# Antibody design against ATP synthase subunit delta

Target, ATP synthase subunit delta from Lachnospiraceae: MVIKMQQTAVHNNAVVLSELPVERSEVSGVLKTIESEPLLMEFLMSPVIFYRKKEAVEKKISKAAGLSKTMTGFLLVMIRNHNERIIPDILREYLRLEDEKAGILKAELFYTDEGNLEADKKKAKASLEKLFPDAKFDFAVHQDKNLIGGYLVRCKNFEIDRSYKGQLRQLQNKLYGR

Starting antibody Fv, numbered sequentially along each chain: VH: QVQLVQSGAEVKKPGSSVKVSCKASGGNILLRPLSWVRQAPGQGLEWMGWILEVLDRTNYAQKFQGRVIITADESSNTAYMELNSLKSEDTAVYYCAKRRGPDIKDDSDHYFSGLDIWGQGTMVTVSS VL: DIVLTQTPLSLPVSLGDQASISCRSSQSLLDSLGNTEFHWYLQKPGQSPKLLIYKTSNRASGVPDRFSGSGSGTDFTLKISRVEAEDLGVYFCSQDERGKTITFGAGTKLELK

Modelled complex:
């Protein structure tokens, strides 16, 4: 596996953040704020703004957002070390690491009919709980009408296919002796 | 939930200035642009400008460039719009407005678009 | 310099009618990230404007499903499937060039015949 220097810096700083006394919720809040107001990152990434000004603005953002001293200090260190560009990636990696520690698994649910989505999600969750009894699940839902009907769920290396397309394929395989 | 409360109605003479305040409660006005929008009697909405306080950045509509000053005060969580060299055609209701932002209790990320939060408006009458 | 042109400027209706309001932009509102910051507002008499539809087609909180927005690029439409008395007022289209300007259409007065 080839690791780019920027990806290594993202991971290493996320590990550092995960070892600090910060709350997952405040890290998530910073990420949501940055993602919903692109002018903030545009400012921080500007090559024509002195880092002392960037630090002063970061302190104002942190105060307005109600961040802990530790979280504020982390962001200031990122700016001082010229890492402002990768701050969003660091925060995303931190959240991934914290979910991993908590046993939260990402699951992808492919559904066919919006009217059945909540029922399909409930069935998919129950099936996944049999495979991963101590885990919690964070679902990403996608409509896929090519499944014809039913649903398909993926989690880690497992796939549970309850779609009509899958049932038709199984029947076809039996009829043709495959 | 964020609420915006504006200062009271004002009557002004031509050539004078007015400064309207917009105070927020239940959240801050510092992290997102706060806009000023006016409406003359029987007329449409006219955007005047916005301020993004944490970046010390303003942007004014060309029509008001040179006459409008938009400021904000972090300690009081209050924005101000000052309009100078008043004319009778400046008679209008002046609104402050902003986009909703992510707060701890905001469970709808797609609300971070459009001016979702408005003050009650401030009537400014310019007459001799 | 983006100009929004609303039609009609006045739309007399009877309660229960279907209503349709158009807004045309002088240039495409599709930004480089694939977003369209185009919105509809309703202002009832004596009230502040209220966000009705954001990003072309998304209903704001508490907006009934009889309101629908559509369009892309330069042409946008607001539809009301069955007008109720609470829907009367002035409708404004708007665009938001994030980091730059906001503009409004001239308004469409929805009023009883």
């Amino acid at each position: 596996m080839v690791i780019k220097m920027q990806q290594t810096a993202v991971h290493n700083n996320a590990v550092v953040l995960s070892e600090l006394p910060v709350e997952r919720s405040e890290v998530s809040g910073v990420l949501k704020t940055i993602e919903s107001e692109p002018l903030l990152m545009e400012f921080l990434m500007s090559p024509v703004i002195f880092y002392r000004k960037k630090e002063a603005v970061e302190k104002k953002i942190s105060k307005a957002a109600g961040l802990s001293k530790t979280m504020t200090g982390f962001l200031l260190v990122m700016i001082r070390n010229h890492n402002e560009r990768i701050i969003p990636d660091i925060l995303r990696e931190y959240l991934r690491l914290e979910d991993e520690k908590a046993g939260i698994l990402k699951a992808e649910l492919f559904y066919t009919d919006e009217g059945n989505l909540e029922a399909d999600k409930k069935k998919a969750k129950a099936s996944l709980e049999k495979l991963f009894p101590d885990a919690k699940f964070d679902f990403a839902v996608h409509q896929d009408k090519n499944l014809i009907g039913g649903y398909l769920v993926r989690c880690k290396n497992f796939e549970i296919d309850r779609s009509y397309k899958g049932q038709l394929r199984q029947l076809q395989n039996k009829l043709y002796g495959r | 939930q964020v609420q915006l409360v504006q200062s009271g109605a004002e009557v002004k003479k031509p050539g004078s200035s007015v400064k309207v305040s917009c105070k927020a409660s239940g959240g801050n006005i510092l992290l997102r642009p706060l806009s000023w929008v006016r409406q003359a009697p029987g007329q449409g909405l006219e955007w005047m400008g916005w301020i993004l306080e944490v970046l010390d950045r303003t942007n004014y509509a060309q029509k008001f460039q040179g006459r409008v000053i938009i400021t904000a005060d972090e300690s009081s969580n209050t924005a101000y719009m000052e309009l100078n060299s008043l004319k009778s055609e400046d008679t209008a209701v002046y609104y402050c407005a902003k986009r909703r932002g992510p707060d701890i209790k905001d469970d709808s990320d797609h609300y971070f678009s459009g001016l979702d939060i408005w003050g009650q408006g401030t009537m400014v009458t310019v007459s001799s | 310099d983006i100009v929004l042109t609303q039609t009609p400027l006045s739309l007399p209706v009877s309660l229960g009618d279907q209503a349709s309001i158009s807004c045309r932009s002088s240039q495409s509102l599709l930004d480089s990230l694939g977003n369209t910051e185009f919105h509809w507002y309703l202002q009832k008499p004596g009230q502040s404007p209220k966000l009705l539809i954001y990003k072309t087609s998304n209903r704001a909180s508490g907006v009934p499903d009889r309101f629908s927005g559509s369009g892309s690029g330069t042409d946008f439409t607001l539809k009301i499937s069955r007008v109720e008395a609470e829907d009367l007022g002035v409708y404004f289209c708007s665009q938001d060039e994030r980091g730059k300007t906001i503009t409004f259409g001239a308004g469409t007065k929805l009023e009883l015949k």

All structures and binding effects described here are computed, not measured.

## Heavy-chain N28Y

Heavy-chain N28Y is predicted to bind worse than the starting design. In CDR-H1, asparagine hydrogen-bonds to the backbone of target A64. Tyrosine rests against A64 without that bond, and heavy-chain L30, L31 and V54 lose nonpolar contacts, suggesting that the small amide helps seat the loop. The starting design remains the current lead.

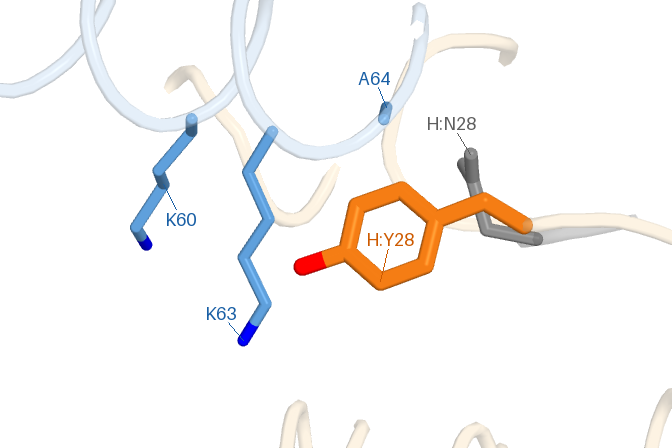
Heavy-chain N28Y near target K60, K63 and A64, with the old side chain gray, the new one orange and target residues blue. Throughout, dashed lines are the polar contacts of just the one model drawn; the discussion ignores those that don't recur across predictions.

## Heavy-chain R99K + K105N

Heavy-chain R99K + K105N ranks higher and becomes the current lead. Both positions lie in CDR-H3. Lysine 99 drops arginine's salt bridge to target E37, position 105 has no lasting target contact either way, and light-chain R98 loses its hydrogen bond to target S36. The contacts do not explain the gain, and neither replacement can be credited alone.

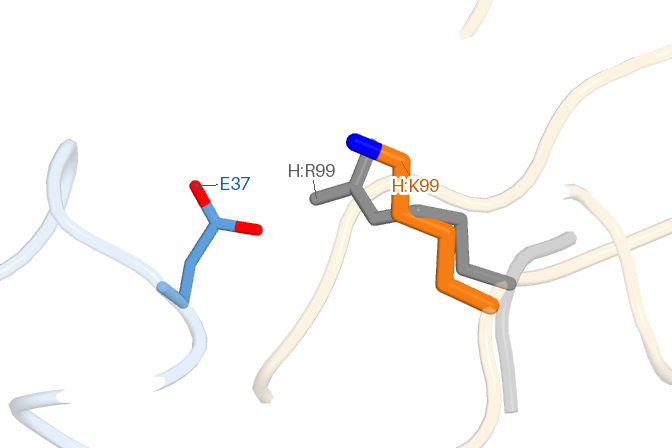
Heavy-chain R99K beside target E37.

## Heavy-chain N28R

With heavy-chain N28R, the antibody is predicted to bind more weakly than the current lead. Arginine only grazes target A64, and the backbone hydrogen bond disappears. As with tyrosine, heavy-chain L30 and L31 lose packing against target A64 and A65, so a long side chain seems poorly suited here.

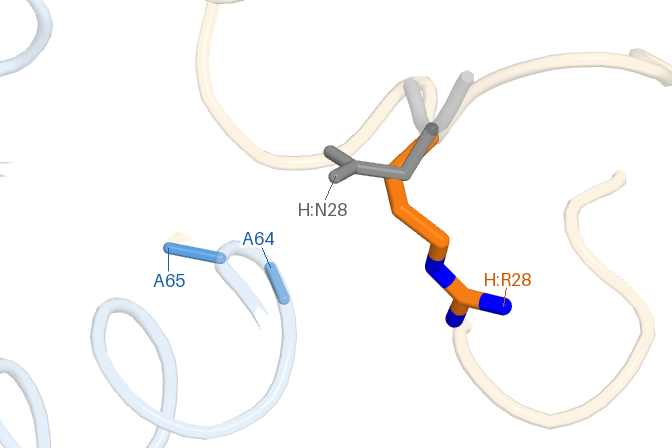
Heavy-chain N28R near target A64 and A65.

## Heavy-chain D107W

Heavy-chain D107W ranks far lower. The CDR-H3 aspartate only brushes target K32, whereas tryptophan lies against target R24. Meanwhile, heavy-chain P102 and F112 lose contact with target T33 and S36. The large ring may shift the loop, and it removes a negative charge near basic target residues.

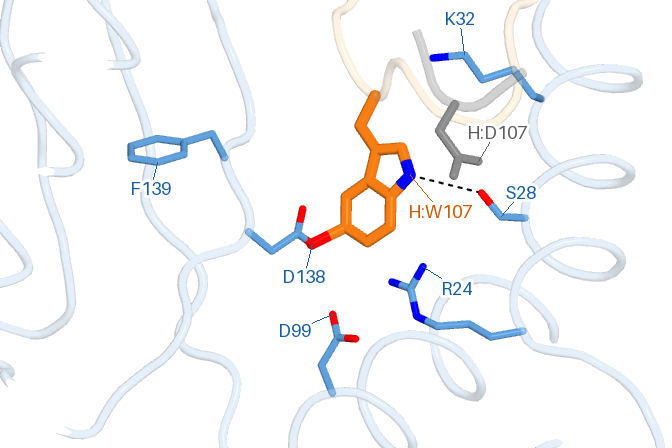
Heavy-chain D107W with target residues including R24, S28 and K32, the old binder overlaid on the new pose.

## Heavy-chain L31V + L55D + S108D

The variant carrying heavy-chain L31V + L55D + S108D is predicted to bind much worse. In the current lead, L31 in CDR-H1 touches target T33, I61, A64 and A65, and L55 in CDR-H2 covers target L39, L40 and F43. S108 in CDR-H3 makes no lasting contact. The variant has no reliable modelled pose. Shortening one leucine and putting a charge in place of the other plausibly disrupts hydrophobic packing.

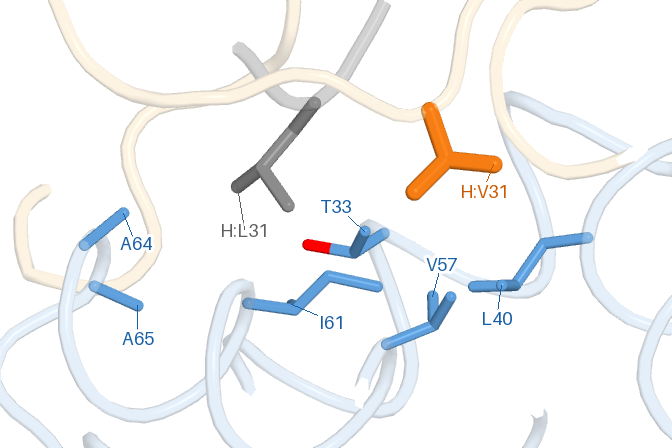
Heavy-chain L31V among target T33, L40, V57, I61, A64 and A65.

## Heavy-chain N28V + D106E + light-chain G99T

Heavy-chain N28V + D106E with light-chain G99T ranks well below the current lead. Valine cannot make asparagine's side-chain hydrogen bond to target A64, and glutamate 106 loses a faint contact with target K32. Threonine in CDR-L3 adds packing against target L39, evidently too little to compensate. The shares of the loss cannot be separated.

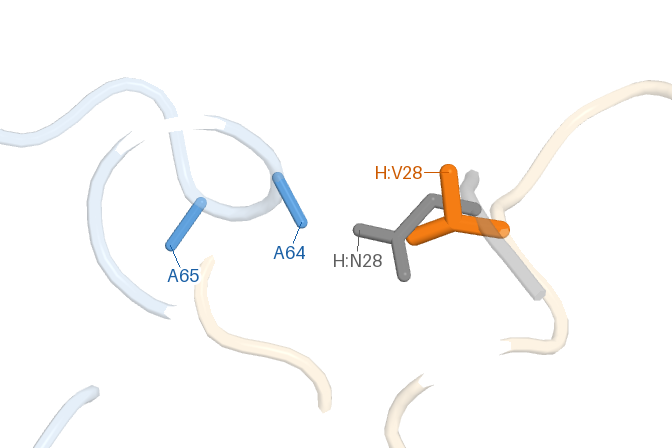
Heavy-chain N28V near target A64 and A65.

## Heavy-chain N28H + R57T + S108T

Heavy-chain N28H + R57T + S108T is predicted to bind far more weakly. Histidine touches target A64 without the hydrogen bond, and threonine 57 in CDR-H2 gives up arginine's salt bridge to target E42. Position 108 still has no persistent contact. Either lost polar interaction could contribute.

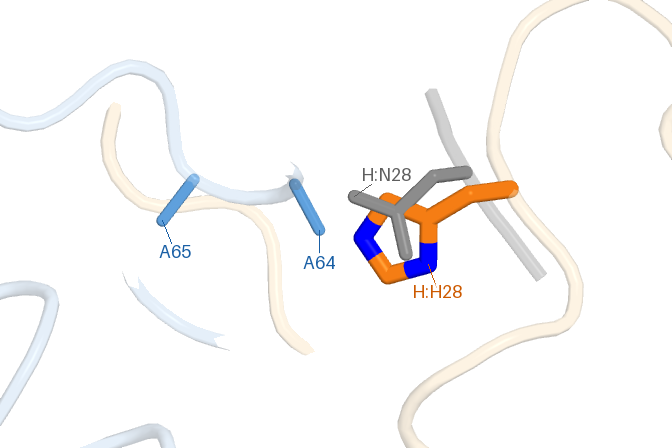
Heavy-chain N28H beside target A64 and A65.

## Heavy-chain R32S + L55Y

Heavy-chain R32S + L55Y also ranks much lower. In the current lead, R32 in CDR-H1 hydrogen-bonds to the backbone of target S36 and forms a salt bridge with target E37. Serine is short and uncharged, while tyrosine may crowd leucine's hydrophobic site. These explanations are tentative, since the variant cannot be placed on the target with confidence.

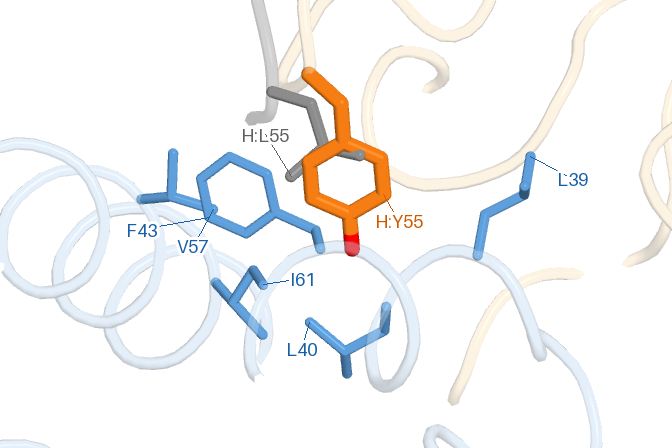
Heavy-chain L55Y with target L39, L40, F43, V57 and I61.

## Heavy-chain N28T + L52F + R57A

Heavy-chain N28T + L52F + R57A ranks about level with the current lead and is not kept. In CDR-H2, phenylalanine extends leucine's contact with target L39 to E37 and L40. However, threonine loses the hydrogen bond to target A64, and alanine loses the salt bridge to target E42. Added packing may be offsetting the polar losses.

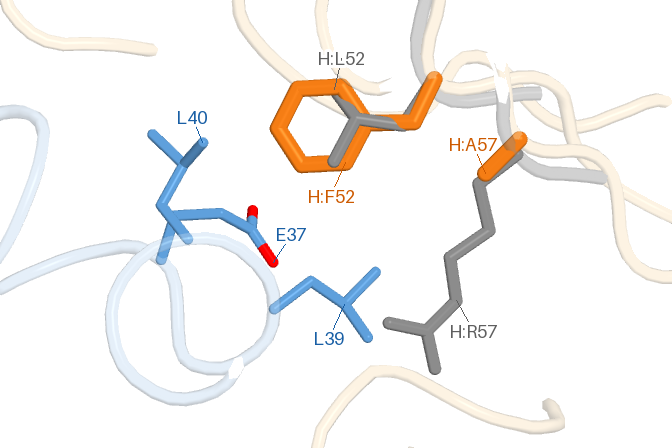
Heavy-chain L52F + R57A with target E37, L39 and L40, the old binder overlaid on the new pose.

## Heavy-chain V54P

For heavy-chain V54P, predicted binding is much worse. The CDR-H2 valine contacts target K60 and I61, but proline reaches only K60. The neighboring heavy-chain E53 also loses its backbone hydrogen bond to K60. Proline's constrained backbone may bend the loop away from a good fit.

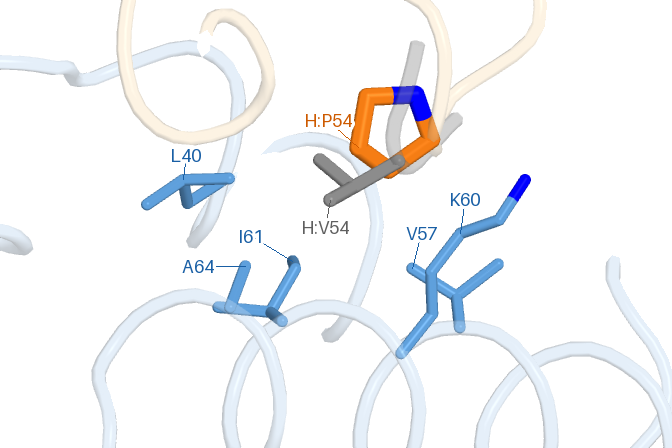
Heavy-chain V54P among target L40, V57, K60, I61 and A64.

## Heavy-chain R57I

Heavy-chain R57I is predicted to bind more weakly. Isoleucine removes the salt bridge to target E42 and makes no lasting contact of its own. Threonine and alanine lose the same bridge, and this single replacement supports the inference that it is useful.

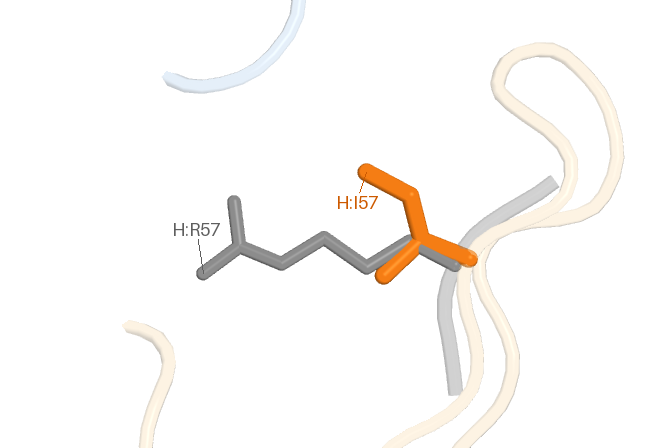
Heavy-chain R57I with the old binder overlaid on the new pose and no target residue near enough to draw.

## Heavy-chain L52F

On its own, heavy-chain L52F is predicted to bind more tightly, and it becomes the current lead. The ring again spans target E37, L39 and L40, probably covering this largely hydrophobic patch more fully than leucine. Heavy-chain W50 gains contact with L39, and heavy-chain S108 gains a backbone hydrogen bond to target K32. The result suggests that N28T + R57A together cancel this benefit in the earlier variant.

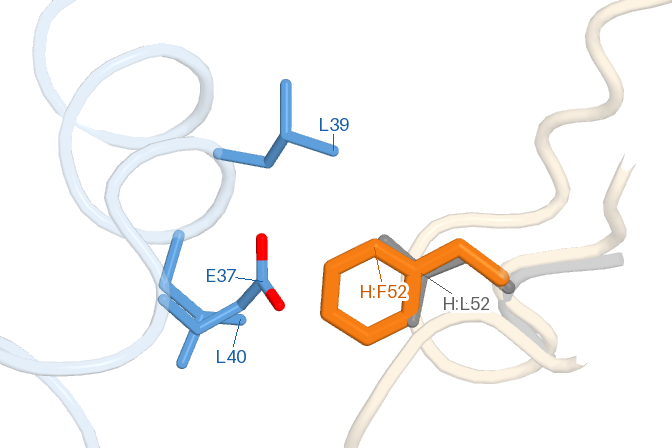
Heavy-chain L52F against target E37, L39 and L40.

## Heavy-chain R32H + I104F + Y111N

Heavy-chain R32H + I104F + Y111N ranks higher and takes over as the current lead. Histidine trades arginine's salt bridge with target E37 for a hydrogen bond and lets go of target S36. Heavy-chain K99 now bonds to the S36 backbone and pairs with E37, apparently inheriting arginine's role.

In CDR-H3, phenylalanine 104 keeps isoleucine's packing against target G29, V30, A65 and L67, while backbone hydrogen bonds form with target S25 and E26. Position 111 has no lasting contact before or after. The gain belongs to the three replacements as a group.

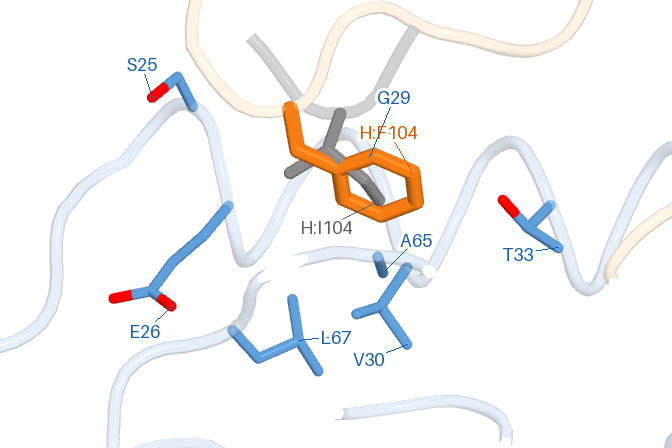
Heavy-chain I104F among target S25, E26, G29, V30, T33, A65 and L67.

## Heavy-chain F52Y + L55Q + F112P

Heavy-chain F52Y + L55Q + F112P is predicted to bind far worse than the current lead. Tyrosine preserves phenylalanine's contacts. Glutamine hydrogen-bonds to the backbone of target L39 and still touches F43, but loses packing against L39 and L40. In CDR-H3, proline loses phenylalanine's contact with target K32. Reduced nonpolar packing is a likely cause, though no replacement is isolated.

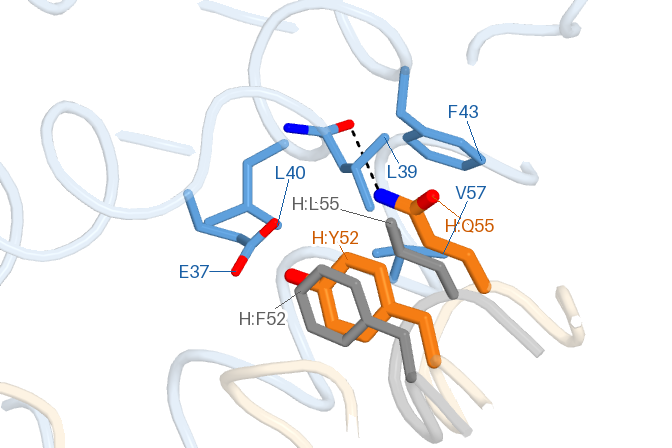
Heavy-chain L55Q and F52Y with target E37, L39, L40, F43 and V57.

## The resulting design

The best design carries heavy-chain R32H + L52F + R99K + I104F + K105N + Y111N. It ranks far higher than the start, and its interface is predicted with confidence.

Final sequence: VH: QVQLVQSGAEVKKPGSSVKVSCKASGGNILLHPLSWVRQAPGQGLEWMGWIFEVLDRTNYAQKFQGRVIITADESSNTAYMELNSLKSEDTAVYYCAKKRGPDFNDDSDHNFSGLDIWGQGTMVTVSS VL: DIVLTQTPLSLPVSLGDQASISCRSSQSLLDSLGNTEFHWYLQKPGQSPKLLIYKTSNRASGVPDRFSGSGSGTDFTLKISRVEAEDLGVYFCSQDERGKTITFGAGTKLELK

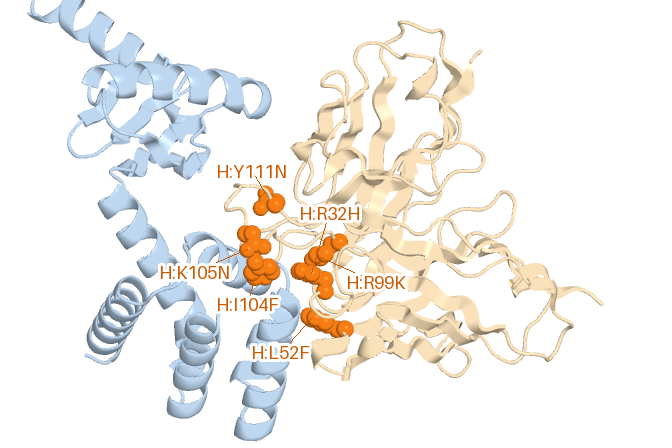
The final complex, with the target pale blue, the binder pale orange and side chains that differ from the start as orange spheres.

## What this target wants from a binder

The predictions favor hydrophobic side chains against the target's helices. Heavy-chain W50, F52 and L55 cover the patch formed by target L39, L40 and F43, with phenylalanine at 52 the one gain traced to a single replacement. Heavy-chain L31 and V54 meet target I61, and F104 lies against target G29, V30, A65 and L67.

Around this packing, they favor matched polar partners: heavy-chain N28 for the target A64 backbone, R57 for target E42, and H32 with K99 for target E37. Heavy-chain D107 forms a salt bridge with target R24 in the final model.

On the heavy chain, the predictions argue against bulky residues at 28, proline at 54, loss of the positive charge at 57 and tryptophan at 107. Aspartate, tyrosine and glutamine at 55 appear only in combinations that rank far lower, so leucine is the safer choice there.